Student: Here is the target, an OsmC family protein from Pseudobdellovibrionaceae: MIQYPTSFFAASEATSGIQTDWFFESQNQQIRCSVPTEFEGPGGALSPEDLFAQALTNCFVATFKVYAEKSRLNFKSLTAKSELIVDLNEEKKPIMKRLVLNVDIFGAENPDRIKFIAQKAFESGFILNSVKTEVTFNLNLI

And here is the starting design, a 76-residue minibinder: GIEDYLSEEDIEEMKFLVREYFETKDEGPLNMLFIIADIANVPKSIIRKFLREIAGLSDEQIEEVWAKYEEFLASR

Structure prediction before any mutation:
């Protein structure tokens, strides 16, 4: 039984200047971060935008894996790729406006049901439902 | 009724899943049905009514499914 509330933690440590990279540690991995070149940073490391897009993408992957397992539906593999579009809102301020999520599922044992449960995973993913970003879902069974 | 919570497509899929469970006794189809109902926040009373009136299950069949539903809820 999962107990609620449950907590997840994040931390970062940085020095002054747009051109200085910073680091955070997650799951015993040290991750280098930078301001992206699109926002006048050095680039070449993970940006907040990269992490945001990956969180939404991984939300689908994790939710789908859980639903498929509980439904006893097997598949060989999947790829999930996304494009996050940062654009201006009505007040001319940048927002994480849209994300286009493209998923290919390979070797589904029951394609129709895999397709159905993948759609449900997209609709119900916790992180996907916790953002203002408009998310578009494209699914291919191969 | 259940149409206040789920699309016609979802309802038809749930009918299919119940039928497959009784034909095969594979719990996968039932767990998929429970996921659909849970996502849509379908009340327990509406789920039981669906099983009886739409899926056409006997009292014995409903209690069998219900026991598995309670196991699903305890594990989520």
């Amino acid at each position: 039984m999962i107990q609620y509330p449950t907590s997840f933690f994040a931390a970062s440590e940085a020095t002054s200047g747009i051109q200085t990279d910073w680091f955070f540690e997650s799951q015993n991995q040290q991750i280098r971060c930078s301001v992206p070149t699109e926002f006048e940073g050095p680039g070449g490391a993970l940006s907040p935008e990269d992490l945001f897009a990956q969180a939404l993408t991984n939300c689908f992957v994790a939710t789908f894996k859980v639903y498929a397992e509980k439904s006893r539906l097997n598949f060989k593999s999947l790829t999930a790729k996304s494009e996050l579009i940062v654009d201006l809102n009505e007040e001319k301020k940048p927002i994480m406006k849209r994300l286009v999520l493209n998923v290919d599922i390979f070797g589904a044992e029951n394609p129709d049901r895999i397709k159905f449960i993948a759609q449900k995973a997209f609709e119900s993913g916790f992180i996907l439902n916790s953002v203002k970003t408009e998310v578009t879902f494209n699914l291919n069974l191969i | 009724g259940i149409e206040d919570y789920l699309s016609e497509e979802d309802i038809e899929e749930m009918k299919f899943l119940v039928r497959e469970y009784f034909e095969t006794k594979d719990e996968g189809p039932l767990n998929m049905l429970f996921i659909i109902a849970d996502i849509a926040n379908v009340p327990k009373s509406i789920i039981r009514k669906f099983l009886r009136e739409i899926a056409g299950l006997s009292d014995e069949q409903i209690e069998e499914v219900w026991a598995k539903y309670e196991e699903f809820l305890a594990s989520r």

How do they fit together?

Tutor: Every structure and outcome we discuss is a computed prediction, with no experiment behind it. The binder mainly uses its first two helices. From helix 2, M32, I35, I36 and I39 cover a patch formed by target Y67, K70, R113, F116, I117 and S124, while N31 hydrogen-bonds to the backbone of target K70. Around them, binder acids form salt bridges: D10 with target K120, E13 and E20 with target R113, and D26 and E27 with target R72. Each mutant is compared with the reference, the best design so far.

Student: Take E13K/E27Q/F72L/A74S. Binder E13 pairs with target R113 and rests on F116, and E27 pairs with target R72. The binder's F72 and A74 only graze target K70 and M1.

Tutor: The modelled interface deteriorates. K13 still lies against target F116, but both salt bridges are gone. Putting a positive charge near target R113 may contribute, though the four mutations cannot be separated.

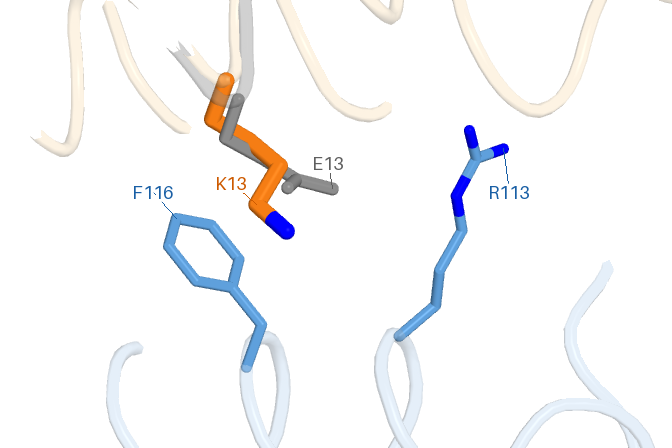
E13K beside target R113 and F116, with the old side chain gray, the new one orange and target residues blue. These views use one predicted model apiece and draw its polar contacts as dashes; only those that persist from model to model count as bonds in the text.

Student: What about E9W/E20S/P29E? Binder E20 bridges to target R113, while E9 brushes target F116 and P29 brushes target S71 and R113.

Tutor: This mutant ranks far lower, and the prediction cannot place it reliably. Serine cannot replace the charge of E20, which is one plausible cause.

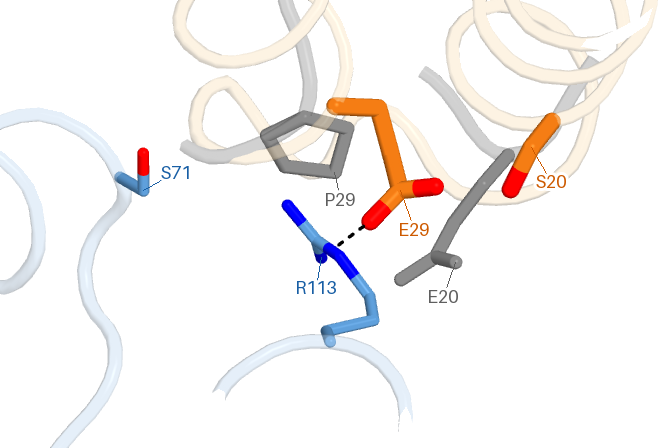
P29E and E20S with target S71 and R113.

Student: And E9D/E20R/D26G/F72N? Binder E20 and D26 pair with target R113 and R72, whereas binder E9 and F72 make only glancing contact.

Tutor: It comes out far behind in the prediction, with no dependable placement. Two acids that faced target arginines are gone, and one is now an arginine itself, so I suspect a charge mismatch.

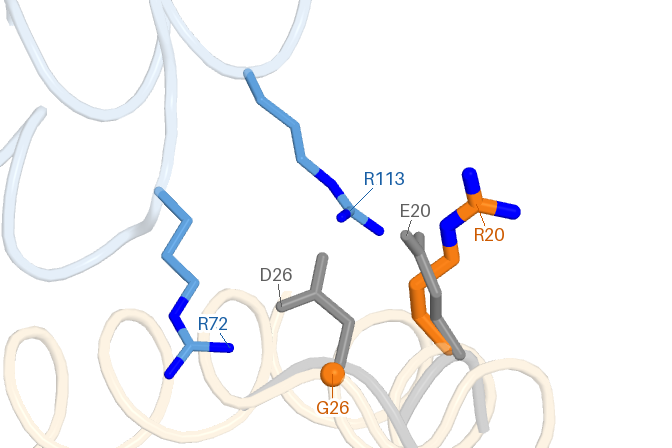
E20R and D26G with target R72 and R113, the mutant laid onto the reference pose.

Student: Consider M32F alone. The methionine, in helix 2, lies against target R113, F116 and I117.

Tutor: Predicted affinity increases, and this becomes the reference. F32 keeps those neighbors and also reaches target K120, although binder I36 loses contact with target F116. A broad, rigid ring probably fills this largely nonpolar spot better than a flexible methionine.

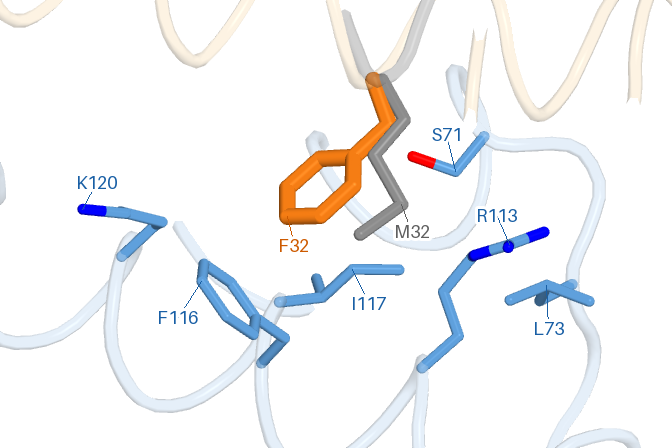
M32F among target S71, L73, R113, F116, I117 and K120.

Student: How about E13M/I39V/R76Q? Binder E13 meets target R113 and F116, I39 sits against target Y67, K120 and S124, and the terminal R76 skims target I2.

Tutor: The modelled interface improves, so all three carry forward. M13 gives up the salt bridge but stays on target F116, and V39 keeps the same partners. Q76 hydrogen-bonds to target K70 and makes a backbone hydrogen bond with target Y4. Binder F32 trades target K120 for S71 and L73, I35 trades target K70 for I117, and L17 eases off target R113. Helix 2 may be seated better, but no single mutation can take the credit.

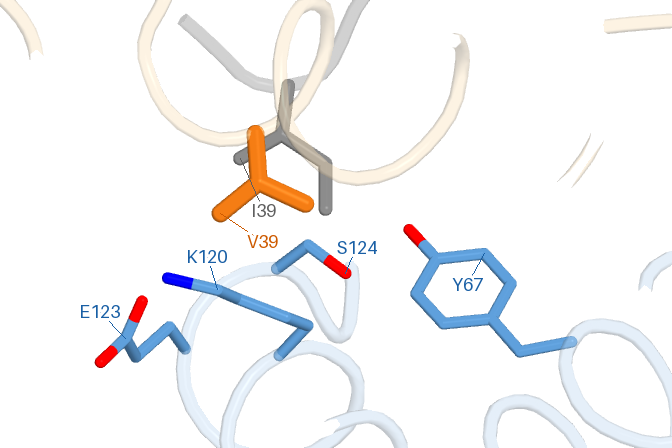
I39V with target Y67, K120, E123 and S124.

Student: What of V42A, in a binder loop with no lasting target contact?

Tutor: It ranks higher and joins the reference. The alanine makes no steady contact either, so the contacts leave this gain unexplained.

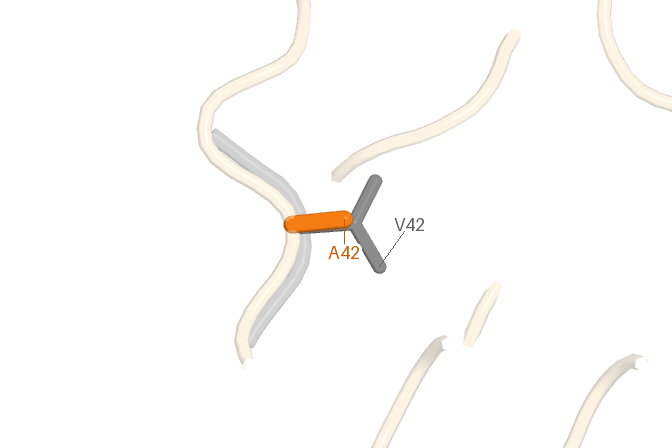
V42A, with no target residue near enough to draw.

Student: Now D10E/F32Y/V39W/Q76W. Binder D10 pairs with target K120, and F32 nestles among target S71, L73, R113, F116 and I117. V39 meets target Y67, K120 and S124, and Q76 now shares a backbone hydrogen bond with target I2.

Tutor: Predicted affinity decreases sharply, and the binder's position becomes uncertain. All four side chains grow, so crowding is plausible, and the tyrosine hydroxyl may be awkward to bury.

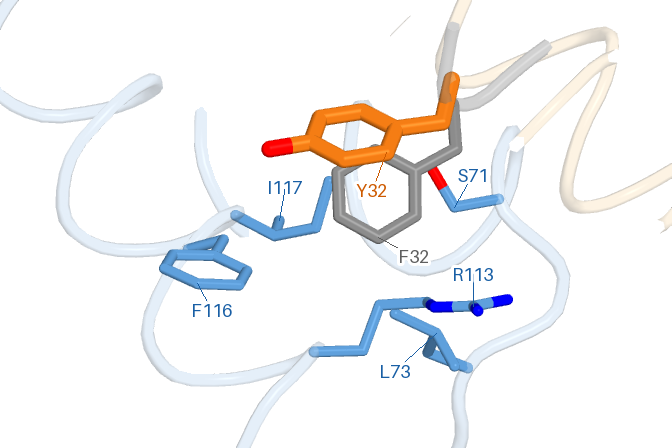
F32Y with target S71, L73, R113, F116 and I117.

Student: And D10H by itself, at the helix 1 salt bridge to target K120?

Tutor: That is computed to be strongly unfavorable, leaving no trustworthy binding arrangement. Here the loss traces to one mutation. Histidine is bulkier and mostly neutral, which suggests that a small acid facing target K120 helps anchor the binder.

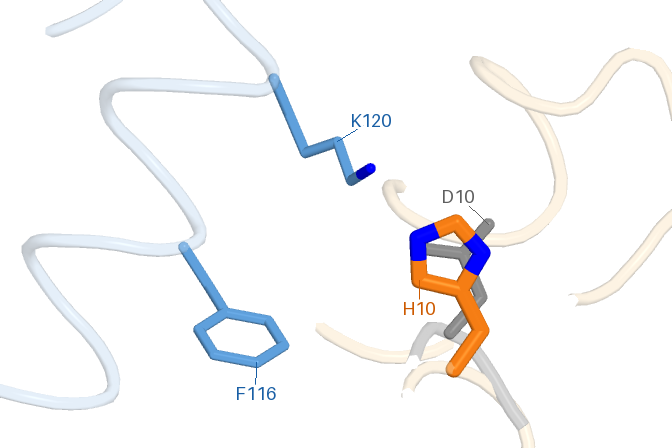
D10H beside target F116 and K120.

Student: What happens with E20K/D26S/S75D? Binder E20 and D26 bridge to target R113 and R72, and S75 lightly contacts target K70.

Tutor: The mutant comes out behind in the prediction. K20 puts a positive charge close to target R113, S26 only grazes target R72, and D75 gains no firm hold on target K70. Repulsion and the lost salt bridges are the likely costs.

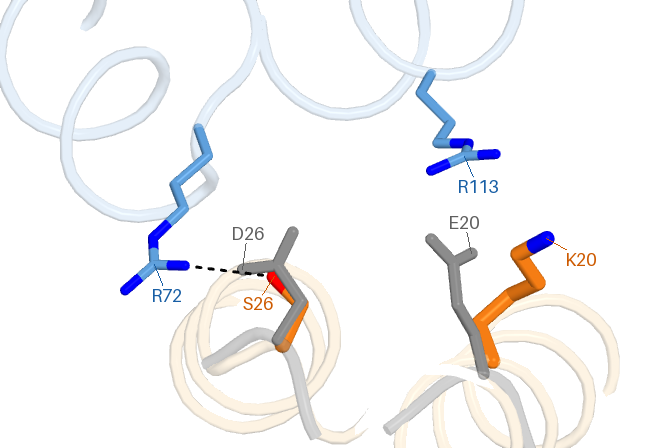
D26S and E20K with target R72 and R113.

Student: Take E12A, at a helix 1 residue without a steady target partner.

Tutor: Predicted affinity is essentially unchanged, and the reference stays. A12 has no partner either, so the acid here seems dispensable.

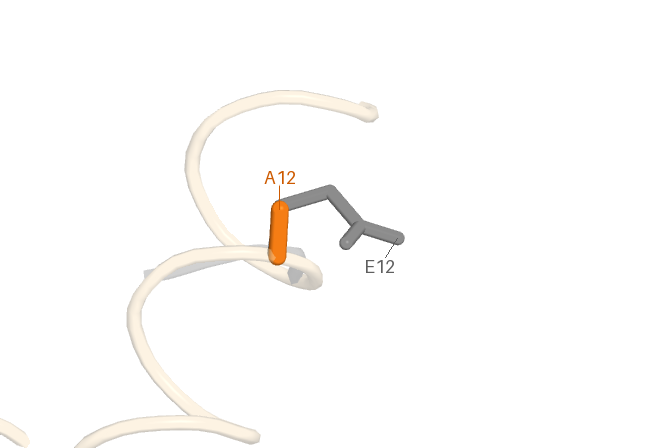
E12A, with no target residue close enough to show.

Student: How does E9V/E20Q/G28D/Q76I fare? Binder E9 brushes target F116, E20 pairs with target R113, G28 lies lightly against target K70, S71 and R72, and Q76 bonds to the backbone of target I2.

Tutor: It ranks far lower, and the binder adopts a different pose. D28 hydrogen-bonds to target Y67 and S124, V9 meets target R72, I76 lands on target R113 and F116, and Q20 ends up near target K70. Losing the acid at 20 while adding a side chain at 28 may undermine the original fit, and the new contacts do not compensate.

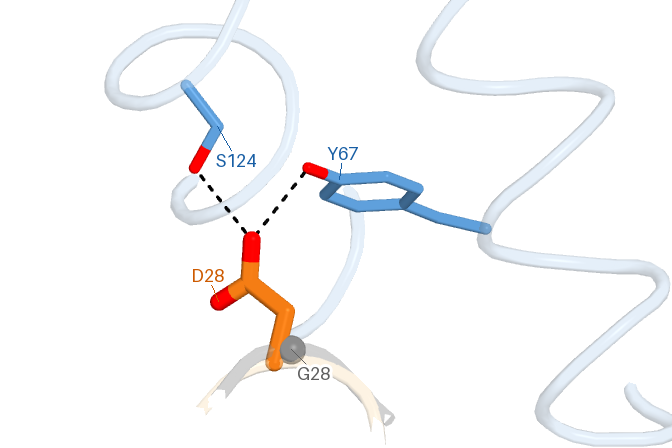
G28D with target Y67 and S124, the old binder laid onto the new pose.

Student: What about F72Y? That phenylalanine in the binder's helix 4 just skims target K70.

Tutor: The ranking holds about level, so it is not kept. The tyrosine skims target K70 too, and its hydroxyl apparently adds nothing useful.

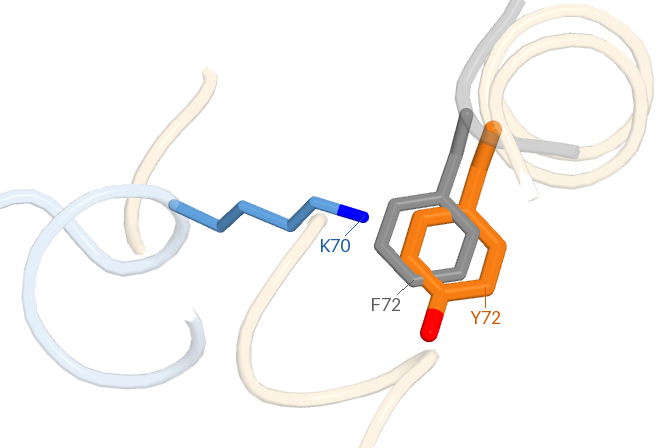
F72Y near target K70.

Student: Then E20Q/E27Y/G28W. Binder E20 bridges to target R113, E27 by now only brushes target R72, and G28 sits near target K70, S71 and R72.

Tutor: The modelled interface deteriorates greatly, and the pose shifts. W28 takes up target S71, L73, R113, F116 and I117, the very pocket that held binder F32, which moves toward target K120. Binder D26 switches from target R72 to R113, while Q20 and Y27 have no steady partners. The tryptophan probably pushes helix 2 out of register, though the missing acid at 20 may matter too.

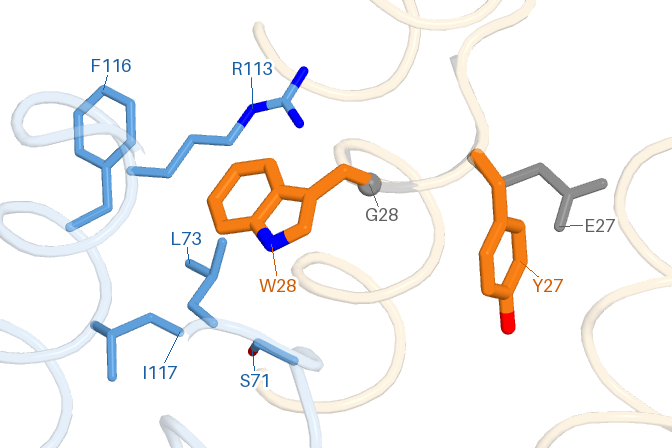
G28W and E27Y with target S71, L73, R113, F116 and I117, the old binder laid onto the new pose.

Student: And D10M/N31D/I36N? Binder D10 pairs with target K120, N31 rests on target K70 and bonds to its backbone, and I36 lies against target F116 and K120.

Tutor: This is computed to be highly unfavorable, and no reliable pose emerges. Losing D10 could be enough, judging by D10H. Aspartate also lacks the hydrogen-bond donor of asparagine, and N36 brings a polar group to a greasy contact.

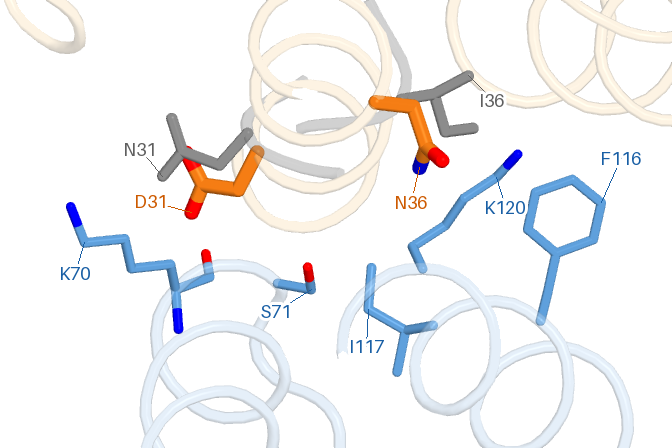
N31D and I36N with target K70, S71, F116, I117 and K120, the mutant laid onto the reference pose.

Student: Consider E3L/L17I/F32L/Q76R. Binder E3 has no steady partner, L17 grazes target R113, F32 fills its pocket, and Q76 bonds to the backbone of target I2.

Tutor: Predicted affinity decreases steeply. L32 keeps target R113 and I117 but loses S71, L73 and F116. R76 loses the backbone bond, binder I35 comes off target I117, and contacts at 3 and 17 hardly change. An underfilled pocket is my leading guess, though it is not isolated.

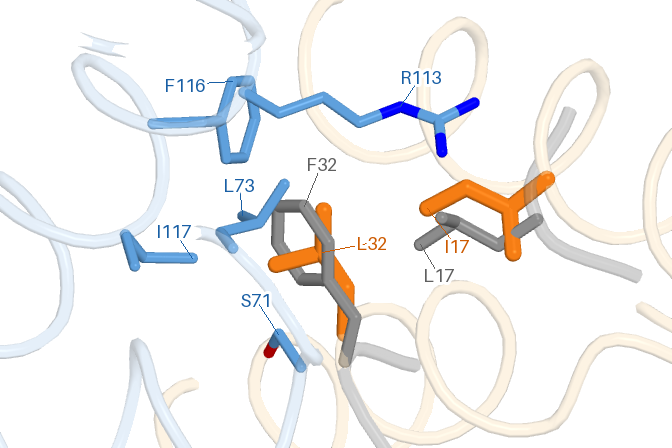
F32L and L17I with target S71, L73, R113, F116 and I117.

Student: What does E9K do, where the binder's glutamate brushes target F116?

Tutor: It comes out roughly even in the prediction and is not carried forward. K9 makes the same faint contact. Tolerating a charge reversal here suggests that the earlier mutants involving position 9 suffered mainly from their other mutations.

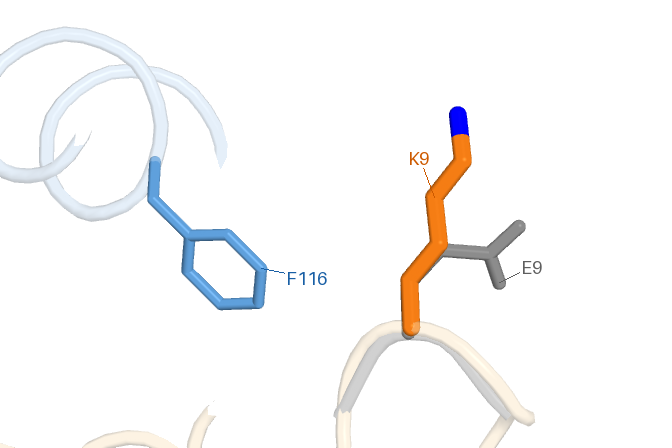
E9K beside target F116.

Student: How about F16L/I47V/K49A/W66M? These lie in binder helices 1, 3 and 4, and none holds a steady target contact.

Tutor: The mutant ranks higher and becomes the reference. L16 just reaches target R113, the other three still lack partners, and binder Q76 regains its backbone hydrogen bond with target Y4. The smaller side chains might adjust how the binder's helices settle, but the contacts explain little.

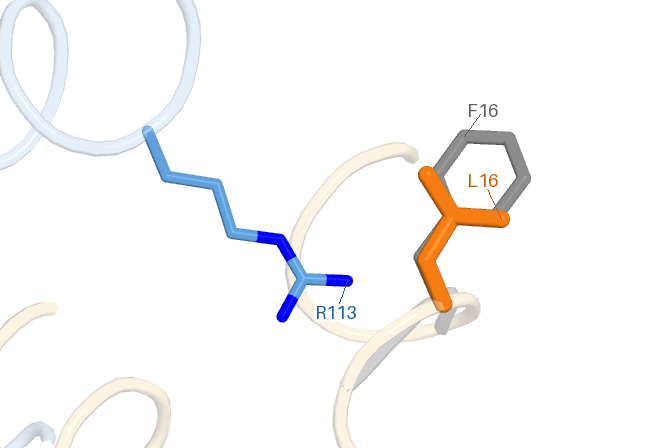
F16L near target R113.

Student: And M13E/F32M/V39I, which restores starting residues? Binder M13 lies against target R113 and F116, F32 occupies its pocket, and V39 meets target Y67, K120 and S124.

Tutor: The modelled interface deteriorates, so the reference stands. E13 recovers the salt bridge to target R113, and I39 keeps the same neighbors. But M32 misses target L73, binder I35 loses target I117, and Q76 loses its bond to target Y4. The salt bridge apparently cannot offset the poorer fit, consistent with the earlier gain from M32F alone.

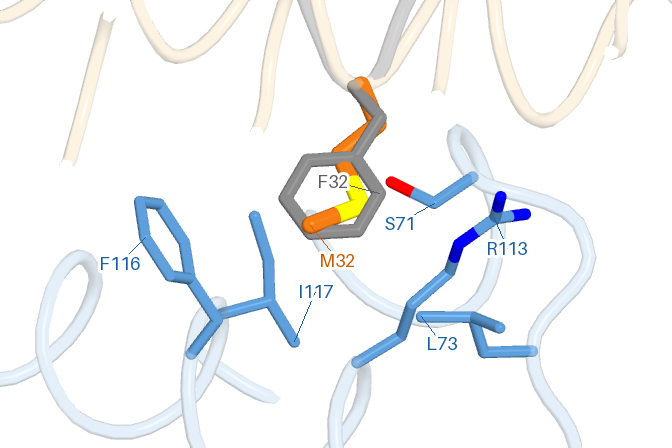
F32M among target S71, L73, R113, F116 and I117.

Student: Which design is best overall?

Tutor: The one carrying E13M/F16L/M32F/I39V/V42A/I47V/K49A/W66M/R76Q: GIEDYLSEEDIEMMKLLVREYFETKDEGPLNFLFIIADVANAPKSIVRAFLREIAGLSDEQIEEVMAKYEEFLASQ

It ranks far higher than the starting design, and its interface is predicted with confidence.

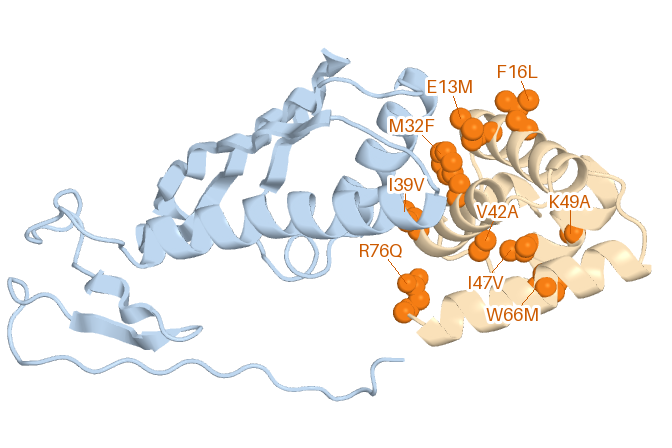
The whole final complex, with the target pale blue, the binder pale orange and side chains that differ from the start as orange spheres.

Student: So what does this target want from a binder?

Tutor: The predictions favor a nonpolar face on helix 2, bordered by well-placed acids. At its center, phenylalanine at binder position 32 fills the pocket of target S71, L73, R113, F116 and I117. Binder I35, I36 and V39 extend that face across target Y67, K120 and S124, and M13 adds cover on target F116. Binder N31 and Q76 supply hydrogen bonds at target K70 and Y4.

Around this, the predictions favor D10 facing target K120, E20 facing target R113 and D26 facing target R72. The case for D10 is the most direct, since the other two changed only alongside further mutations, but every mutant lacking E20 ranks lower.

They disfavor positive charges next to target R113, bulk at binder positions 28 and 39, and a polar residue at 36, though all those warnings come from combined mutations. Binder positions 9, 12 and 72 tolerate the single mutations tried, and smaller side chains away from the interface can help in the prediction, for reasons the contacts do not reveal.